Student: The target is the plasmid pRiA4b Orf3-like domain-containing protein from Pelodictyon luteolum.

Target sequence: MRITLQDVQPEIWRRFMVPGSITLDRLHDVLQVVMGWDDYHVHQFTIGRTCFMEHLDPDDPGRPLDEAGYRLQDLVRRKGRRFSYIYDFGDYWEHELTLEHSRFEPRGIHYPVWCLEGEGAPPPEDVGGPDGFSEFCRVMADPRHPDHEQFRVWYGERQQPGGGFDRAKVDILQINDRLVDYQRWTRDRQLPRGEWEI

Starting minibinder: RLYDRLAGNPEAQDFFKLALKIYKELKLAGERRDALRFIYAAFRILEELARDPGKARELEIVREVLEVYRASGGRDYRAAYRRFMELVRR

Co-folded model of the target and the binder:
Amino acid sequence: MRITLQDVQPEIWRRFMVPGSITLDRLHDVLQVVMGWDDYHVHQFTIGRTCFMEHLDPDDPGRPLDEAGYRLQDLVRRKGRRFSYIYDFGDYWEHELTLEHSRFEPRGIHYPVWCLEGEGAPPPEDVGGPDGFSEFCRVMADPRHPDHEQFRVWYGERQQPGGGFDRAKVDILQINDRLVDYQRWTRDRQLPRGEWEI
Amino acid sequence: RLYDRLAGNPEAQDFFKLALKIYKELKLAGERRDALRFIYAAFRILEELARDPGKARELEIVREVLEVYRASGGRDYRAAYRRFMELVRR
Repeated sequence: MRITLQDVQPEIWRRFMVPGSITLDRLHDVLQVVMGWDDYHVHQFTIGRTCFMEHLDPDDPGRPLDEAGYRLQDLVRRKGRRFSYIYDFGDYWEHELTLEHSRFEPRGIHYPVWCLEGEGAPPPEDVGGPDGFSEFCRVMADPRHPDHEQFRVWYGERQQPGGGFDRAKVDILQINDRLVDYQRWTRDRQLPRGEWEI
Repeated sequence: RLYDRLAGNPEAQDFFKLALKIYKELKLAGERRDALRFIYAAFRILEELARDPGKARELEIVREVLEVYRASGGRDYRAAYRRFMELVRR
């Protein structure tokens, strides 16, 4: 699969593998790791005309649908099929997901969930959406900007152990280390059931 | 976008922003169930106001919750959360 963050330039994207049997709630967890999000905001999938979100009660018949009750392979079957994922209804990070292969043989890869490649640094949480990220990048690139120190301190408090911000850099190895930890954790909790941690 | 559909109702837009903040703070505190229960109820109120901006009950709830939050100097999201949940249970 490919995920592309909307309304930013240069493009921020990742190419990754998931099993077709993954439920949307677990796909959400994978997307958070792949994109570097912290899962403190509301999210939504939109596939065709149908919206899916996190629910407490699986018996709630309301809209949007409970994302935990649906598998990716049952909703998205054709190569090139696209759907959307929104994270943070304030900053409004819209992502386009594309099914690149309906069947993939992960030869030489031992994990069913794996990030293959990507470009662009993950935007910081709460940076103010695409426009706020554009401003953040401009300020951080200019040490003489009057707000540079304030943004640098703000960024250092949230995310970055030991470094500045490089708009072009993505750490695929770090992403995959986190995906391995996720897969070990969820292997012992293979199905989302009740109040269990995913 | 729900926020944009609330244009012309500044109090509903202010409440939308407060609701997102309350959700984030409840999630940060590890209160996932309360965060979900709250945000669904808040979105239902806001959807009603997007559909009918003149709905009196929904407007009153929004105004009371905003007043509680503003009276705390914009610092006590839990008071706003508790007041909201009290009003929607009626």

Tutor: Every structure and every effect on binding here is computed, from a prediction model's assessment of the interface, rather than measured.

Student: What happens when the binder takes Phe16Met, Lys27Met and Arg33Tyr?

Tutor: Predicted affinity is far lower, and the mutant cannot be placed reliably. In the parent, helix 2's Phe16 grazes target Phe89, and helix 3's Arg33 rests on target Leu56. Binder Lys27 lies against target Tyr40 and grips target Asp39 by a salt bridge and a backbone hydrogen bond. Methionine can supply neither polar link, though any of the mutations could contribute.

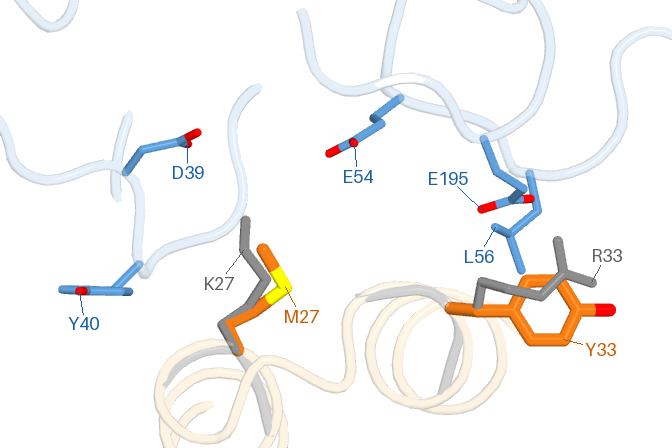
Lys27Met and Arg33Tyr overlaid on the parent's pose near target Asp39, Tyr40 and Leu56, with old side chains gray, new ones orange and target residues blue. Dashes in these pictures mark polar contacts in a single prediction; the description keeps to bonds found in a majority of the models.

Student: And Phe16Tyr, Leu28Ile and Arg37Glu?

Tutor: This mutant is superior by the score and becomes the parent. Tyr16 hydrogen bonds to the backbone of target Phe89, plausibly through its added hydroxyl. Ile28 keeps leucine's contact with target Tyr40, which binder Tyr23 now also meets. Glu37 only brushes target Leu56, where arginine packed. The new bond may help, but the mutations share the credit.

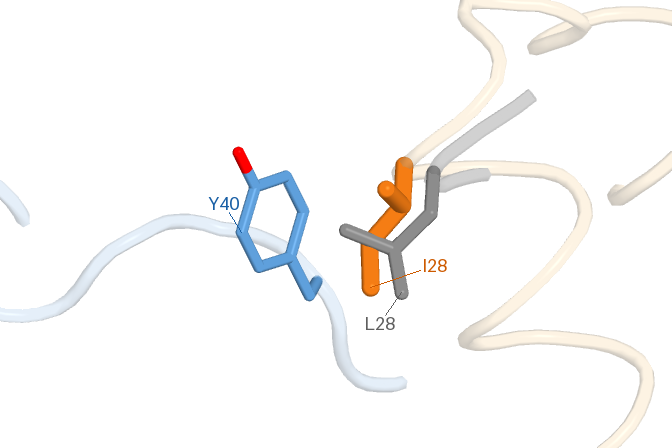
Leu28Ile beside target Tyr40.

Student: What about Tyr16Ile with Arg32Tyr?

Tutor: The pair is predicted to be harmful. Isoleucine gives up the hydrogen bond to target Phe89, and tyrosine, in helix 3, loses the salt bridge to target Glu54. Neither finds a lasting contact, so the cost probably reflects polar links lost without replacement.

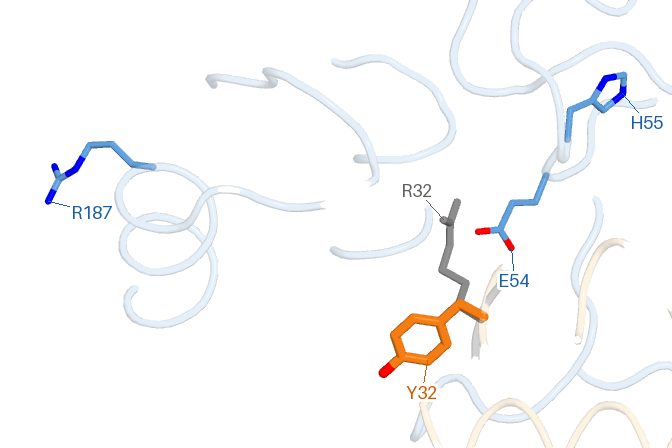
Arg32Tyr near target Glu54, His55 and Arg187.

Student: How do Arg32Lys and Leu36His fare?

Tutor: They are predicted to destabilize the complex severely, leaving its geometry uncertain. Lysine keeps the charge that pairs with target Glu54, but has less reach than arginine. Histidine puts a polar ring where Leu36 nestles against target Glu54 and Leu56. Either could upset this patch.

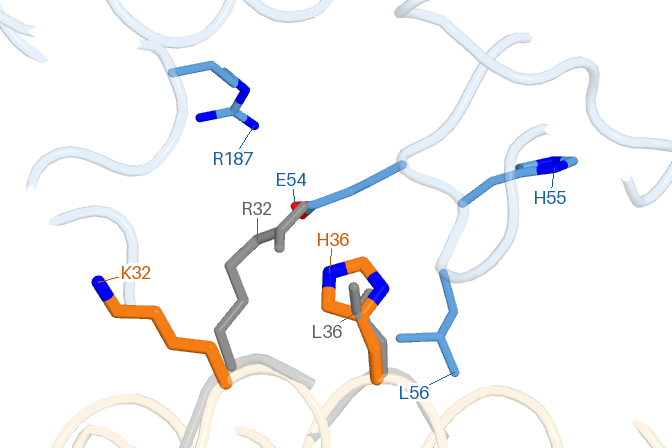
Leu36His and Arg32Lys overlaid on the parent's pose near target Glu54, His55 and Leu56.

Student: Suppose we make Arg1Lys and Tyr23Lys.

Tutor: The mutant is far inferior by the score, with no dependable binding mode. In the parent, Arg1, in the opening loop, leans on target Tyr92, while Tyr23 spans target Tyr40, His41 and Val42. A flexible, charged lysine is probably a poor substitute for that broad ring, though its effect cannot be separated from Arg1Lys.

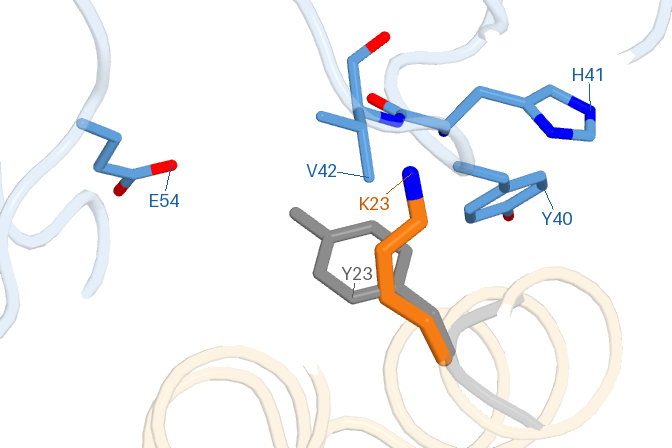
Tyr23Lys overlaid on the parent's pose near target Tyr40, His41 and Val42.

Student: What do Tyr16Arg, Leu20Phe and Lys27Ala do?

Tutor: Predicted affinity drops sharply, and no convincing arrangement emerges. Tyr16 and Leu20, a turn apart on helix 2, both engage target Phe89 in the parent, and the larger phenylalanine might crowd that spot. Alanine also lacks the length and charge to hold target Asp39.

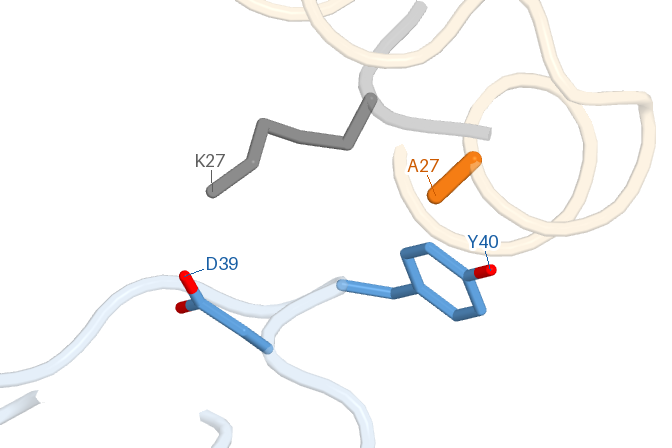
Lys27Ala overlaid on the parent's pose beside target Asp39 and Tyr40.

Student: How about Leu20Thr and Glu37Gln?

Tutor: Predicted affinity is lower. Thr20 only skims target Phe89 and Gly90, whereas leucine packed against Phe89. Gln37, like glutamate, hardly reaches target Leu56. Binder Tyr16 gains packing with Phe89, and binder Ile39 with target Val42, apparently without compensating. A shorter, more polar residue at 20 may cover the target's ring poorly, though the charge change at 37 could also matter.

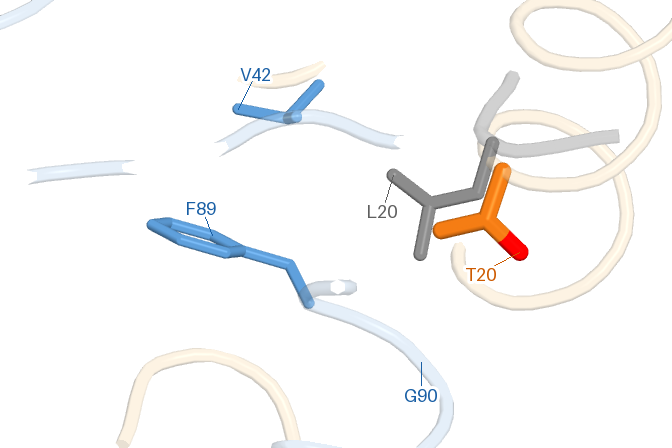
Leu20Thr near target Val42, Phe89 and Gly90.

Student: And Arg1Trp together with Lys27Ser?

Tutor: Together they are predicted to be very harmful, and the binder's position becomes unclear. Tryptophan could in principle stack on target Tyr92, where arginine rests, but there is no trustworthy structure to show it. Serine is short and neutral, so it cannot reproduce lysine's salt bridge with target Asp39.

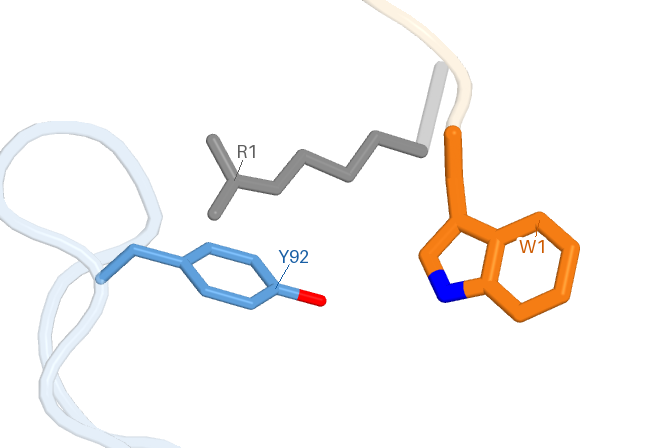
Arg1Trp overlaid on the parent's pose beside target Tyr92.

Student: What follows from Tyr23Ser and Lys24Arg?

Tutor: A large predicted destabilization follows, without a credible docked structure. Serine removes the ring covering target Tyr40, His41 and Val42. The parent's Lys24 lies along target His41 and forms a salt bridge with target Asp126. Arginine retains that charge, but its bulkier tip may fit differently.

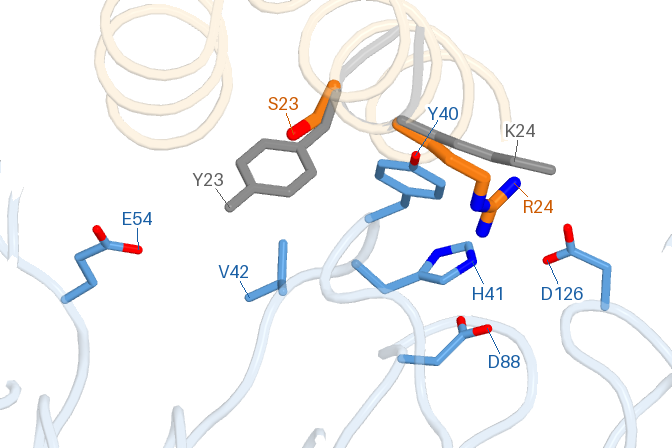
Lys24Arg and Tyr23Ser overlaid on the parent's pose near target His41, Val42 and Asp126.

Student: What if the binder carries Lys27His, Leu36Phe and Tyr40Arg?

Tutor: By the score it is much inferior, and its placement is unresolved. Mostly neutral histidine is unlikely to preserve the salt bridge with target Asp39, and phenylalanine adds bulk beside target Leu56. The binder's own Tyr40, in helix 3, packs against target Glu54 and hydrogen bonds to its backbone. Arginine can donate hydrogen bonds too, but lacks the aromatic face.

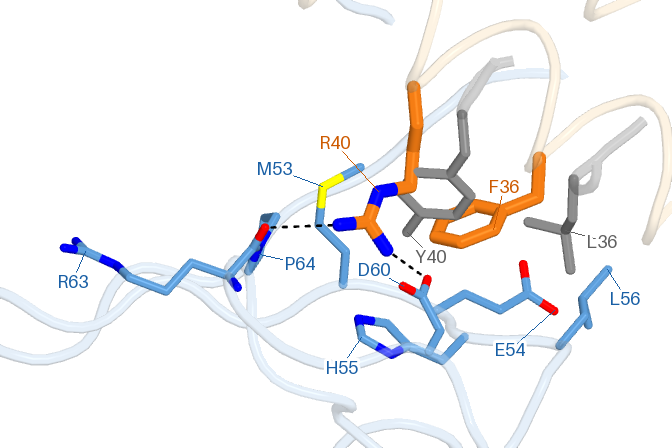
Tyr40Arg and Leu36Phe near target Glu54, His55, Leu56 and Arg63.

Student: What is the effect of Tyr16Phe and Phe43Ala?

Tutor: Predicted affinity is much lower, with no well-defined complex. Phenylalanine at 16 cannot hydrogen bond to target Phe89, and alanine strips away the helix 3 ring that packs on that same residue. The starting design docks with Phe16, so the missing hydroxyl alone seems an incomplete explanation.

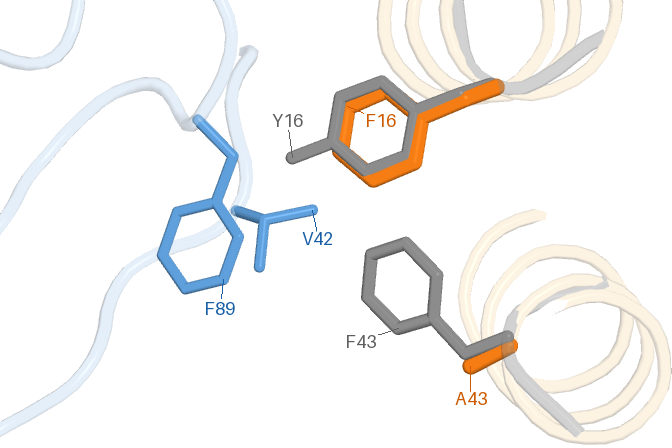
Tyr16Phe and Phe43Ala overlaid on the parent's pose near target Val42 and Phe89.

Student: How does the binder do with Arg33Val and Tyr40Trp?

Tutor: These are predicted to stabilize the complex, and both carry forward into the new parent. Val33 still meets target Leu56, a natural partner for a nonpolar side chain. Trp40 keeps the hydrogen bond to the backbone of target Glu54, while its packing shifts from that residue to His55, Arg63 and Pro64. Binder Ile39 and Phe43 also gain contact with target Val42. The larger ring plausibly covers more surface, but neither mutation is tested alone.

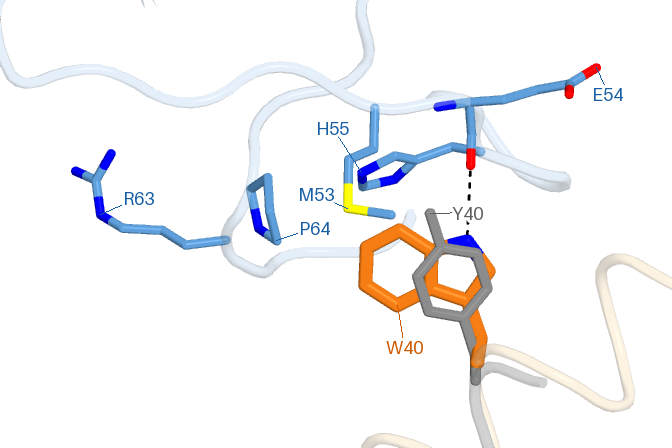
Tyr40Trp among target Glu54, His55, Arg63 and Pro64.

Student: And Tyr16Ile, Leu20Trp and Ile28Met?

Tutor: The combination is predicted to be strongly harmful, and it docks ambiguously. Isoleucine cannot make tyrosine's hydrogen bond to target Phe89, and tryptophan may be too large for leucine's place beside it. Methionine brings a more flexible chain to the contact with target Tyr40. The individual costs are unknown.

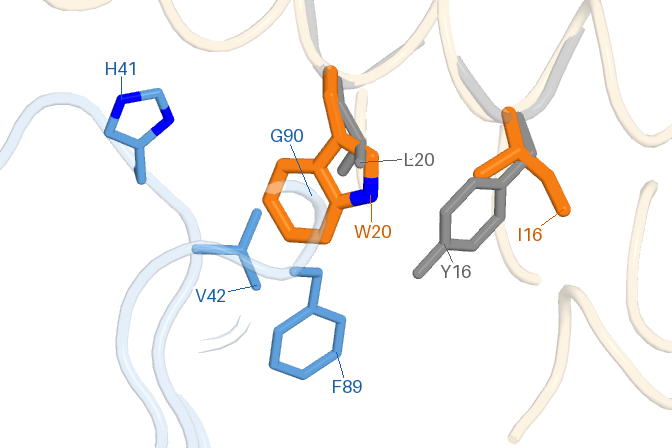
Leu20Trp and Tyr16Ile overlaid on the parent's pose near target Val42, Phe89 and Gly90.

Student: What about Leu36Phe with Trp40Lys?

Tutor: Predicted affinity falls steeply, and the binding geometry is unreliable. Lysine abandons the ring lying against target His55, Arg63 and Pro64, and could bring positive charge near that arginine. Phenylalanine again replaces the leucine fitted against target Glu54 and Leu56, so crowding is another possibility.

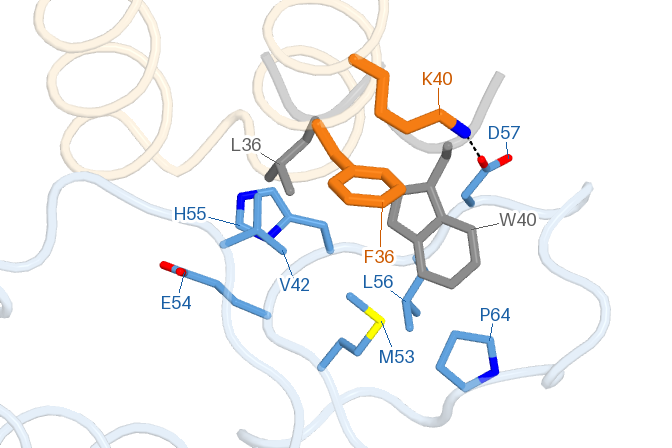
Leu36Phe and Trp40Lys near target Glu54, His55, Leu56 and Pro64.

Student: How do Leu20Tyr, Tyr23Gln and Val33Ala turn out?

Tutor: The mutant ranks far inferior by the score, with no clear way of docking. Tyrosine adds bulk beside target Phe89, glutamine removes the ring over target Tyr40, His41 and Val42, and alanine offers less surface to target Leu56. All could weaken the packing.

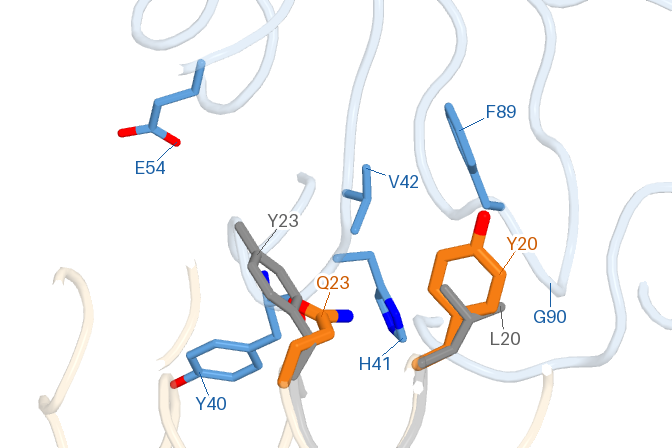
Tyr23Gln and Leu20Tyr overlaid on the parent's pose near target Tyr40, His41, Val42 and Phe89.

Student: Which design is best overall?

Tutor: The one carrying Phe16Tyr, Leu28Ile, Arg33Val, Arg37Glu and Tyr40Trp. It is far superior to the start by the score, with a confidently modelled interface.

Final sequence: RLYDRLAGNPEAQDFYKLALKIYKELKIAGERVDALEFIWAAFRILEELARDPGKARELEIVREVLEVYRASGGRDYRAAYRRFMELVRR

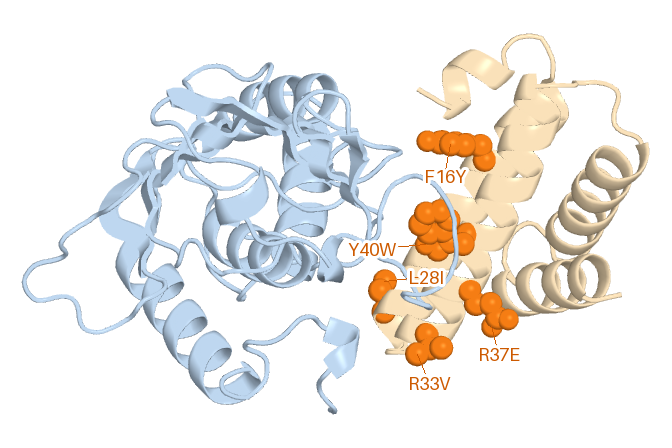
The whole final complex, with the target pale blue, the binder pale orange and side chains that differ from the start as orange spheres.

Student: So what does this target want from a binder?

Tutor: The predictions favor nonpolar packing from helices 2 and 3, held by specific polar links. Around target Phe89, they favor Tyr16 for a backbone hydrogen bond, with Leu20 and Phe43 for packing. Binder Tyr23, Ile28 and Ile39 cover the target stretch from Tyr40 to Val42. Binder Val33 and Leu36 meet target Leu56, and Trp40 offers a broad ring with a hydrogen bond donor. Positive charges at binder 24, 27 and 32 pair with target Asp126, Asp39 and Glu54 respectively, although Arg32 also sits near the like charge of target Arg193.

The predictions disfavor mutants that lose the rings at binder 23, 40 or 43, replace Lys27, or swap Leu20 or Leu36 for something bulkier or more polar. Because the mutations always come in groups, each preference for a single position remains an inference.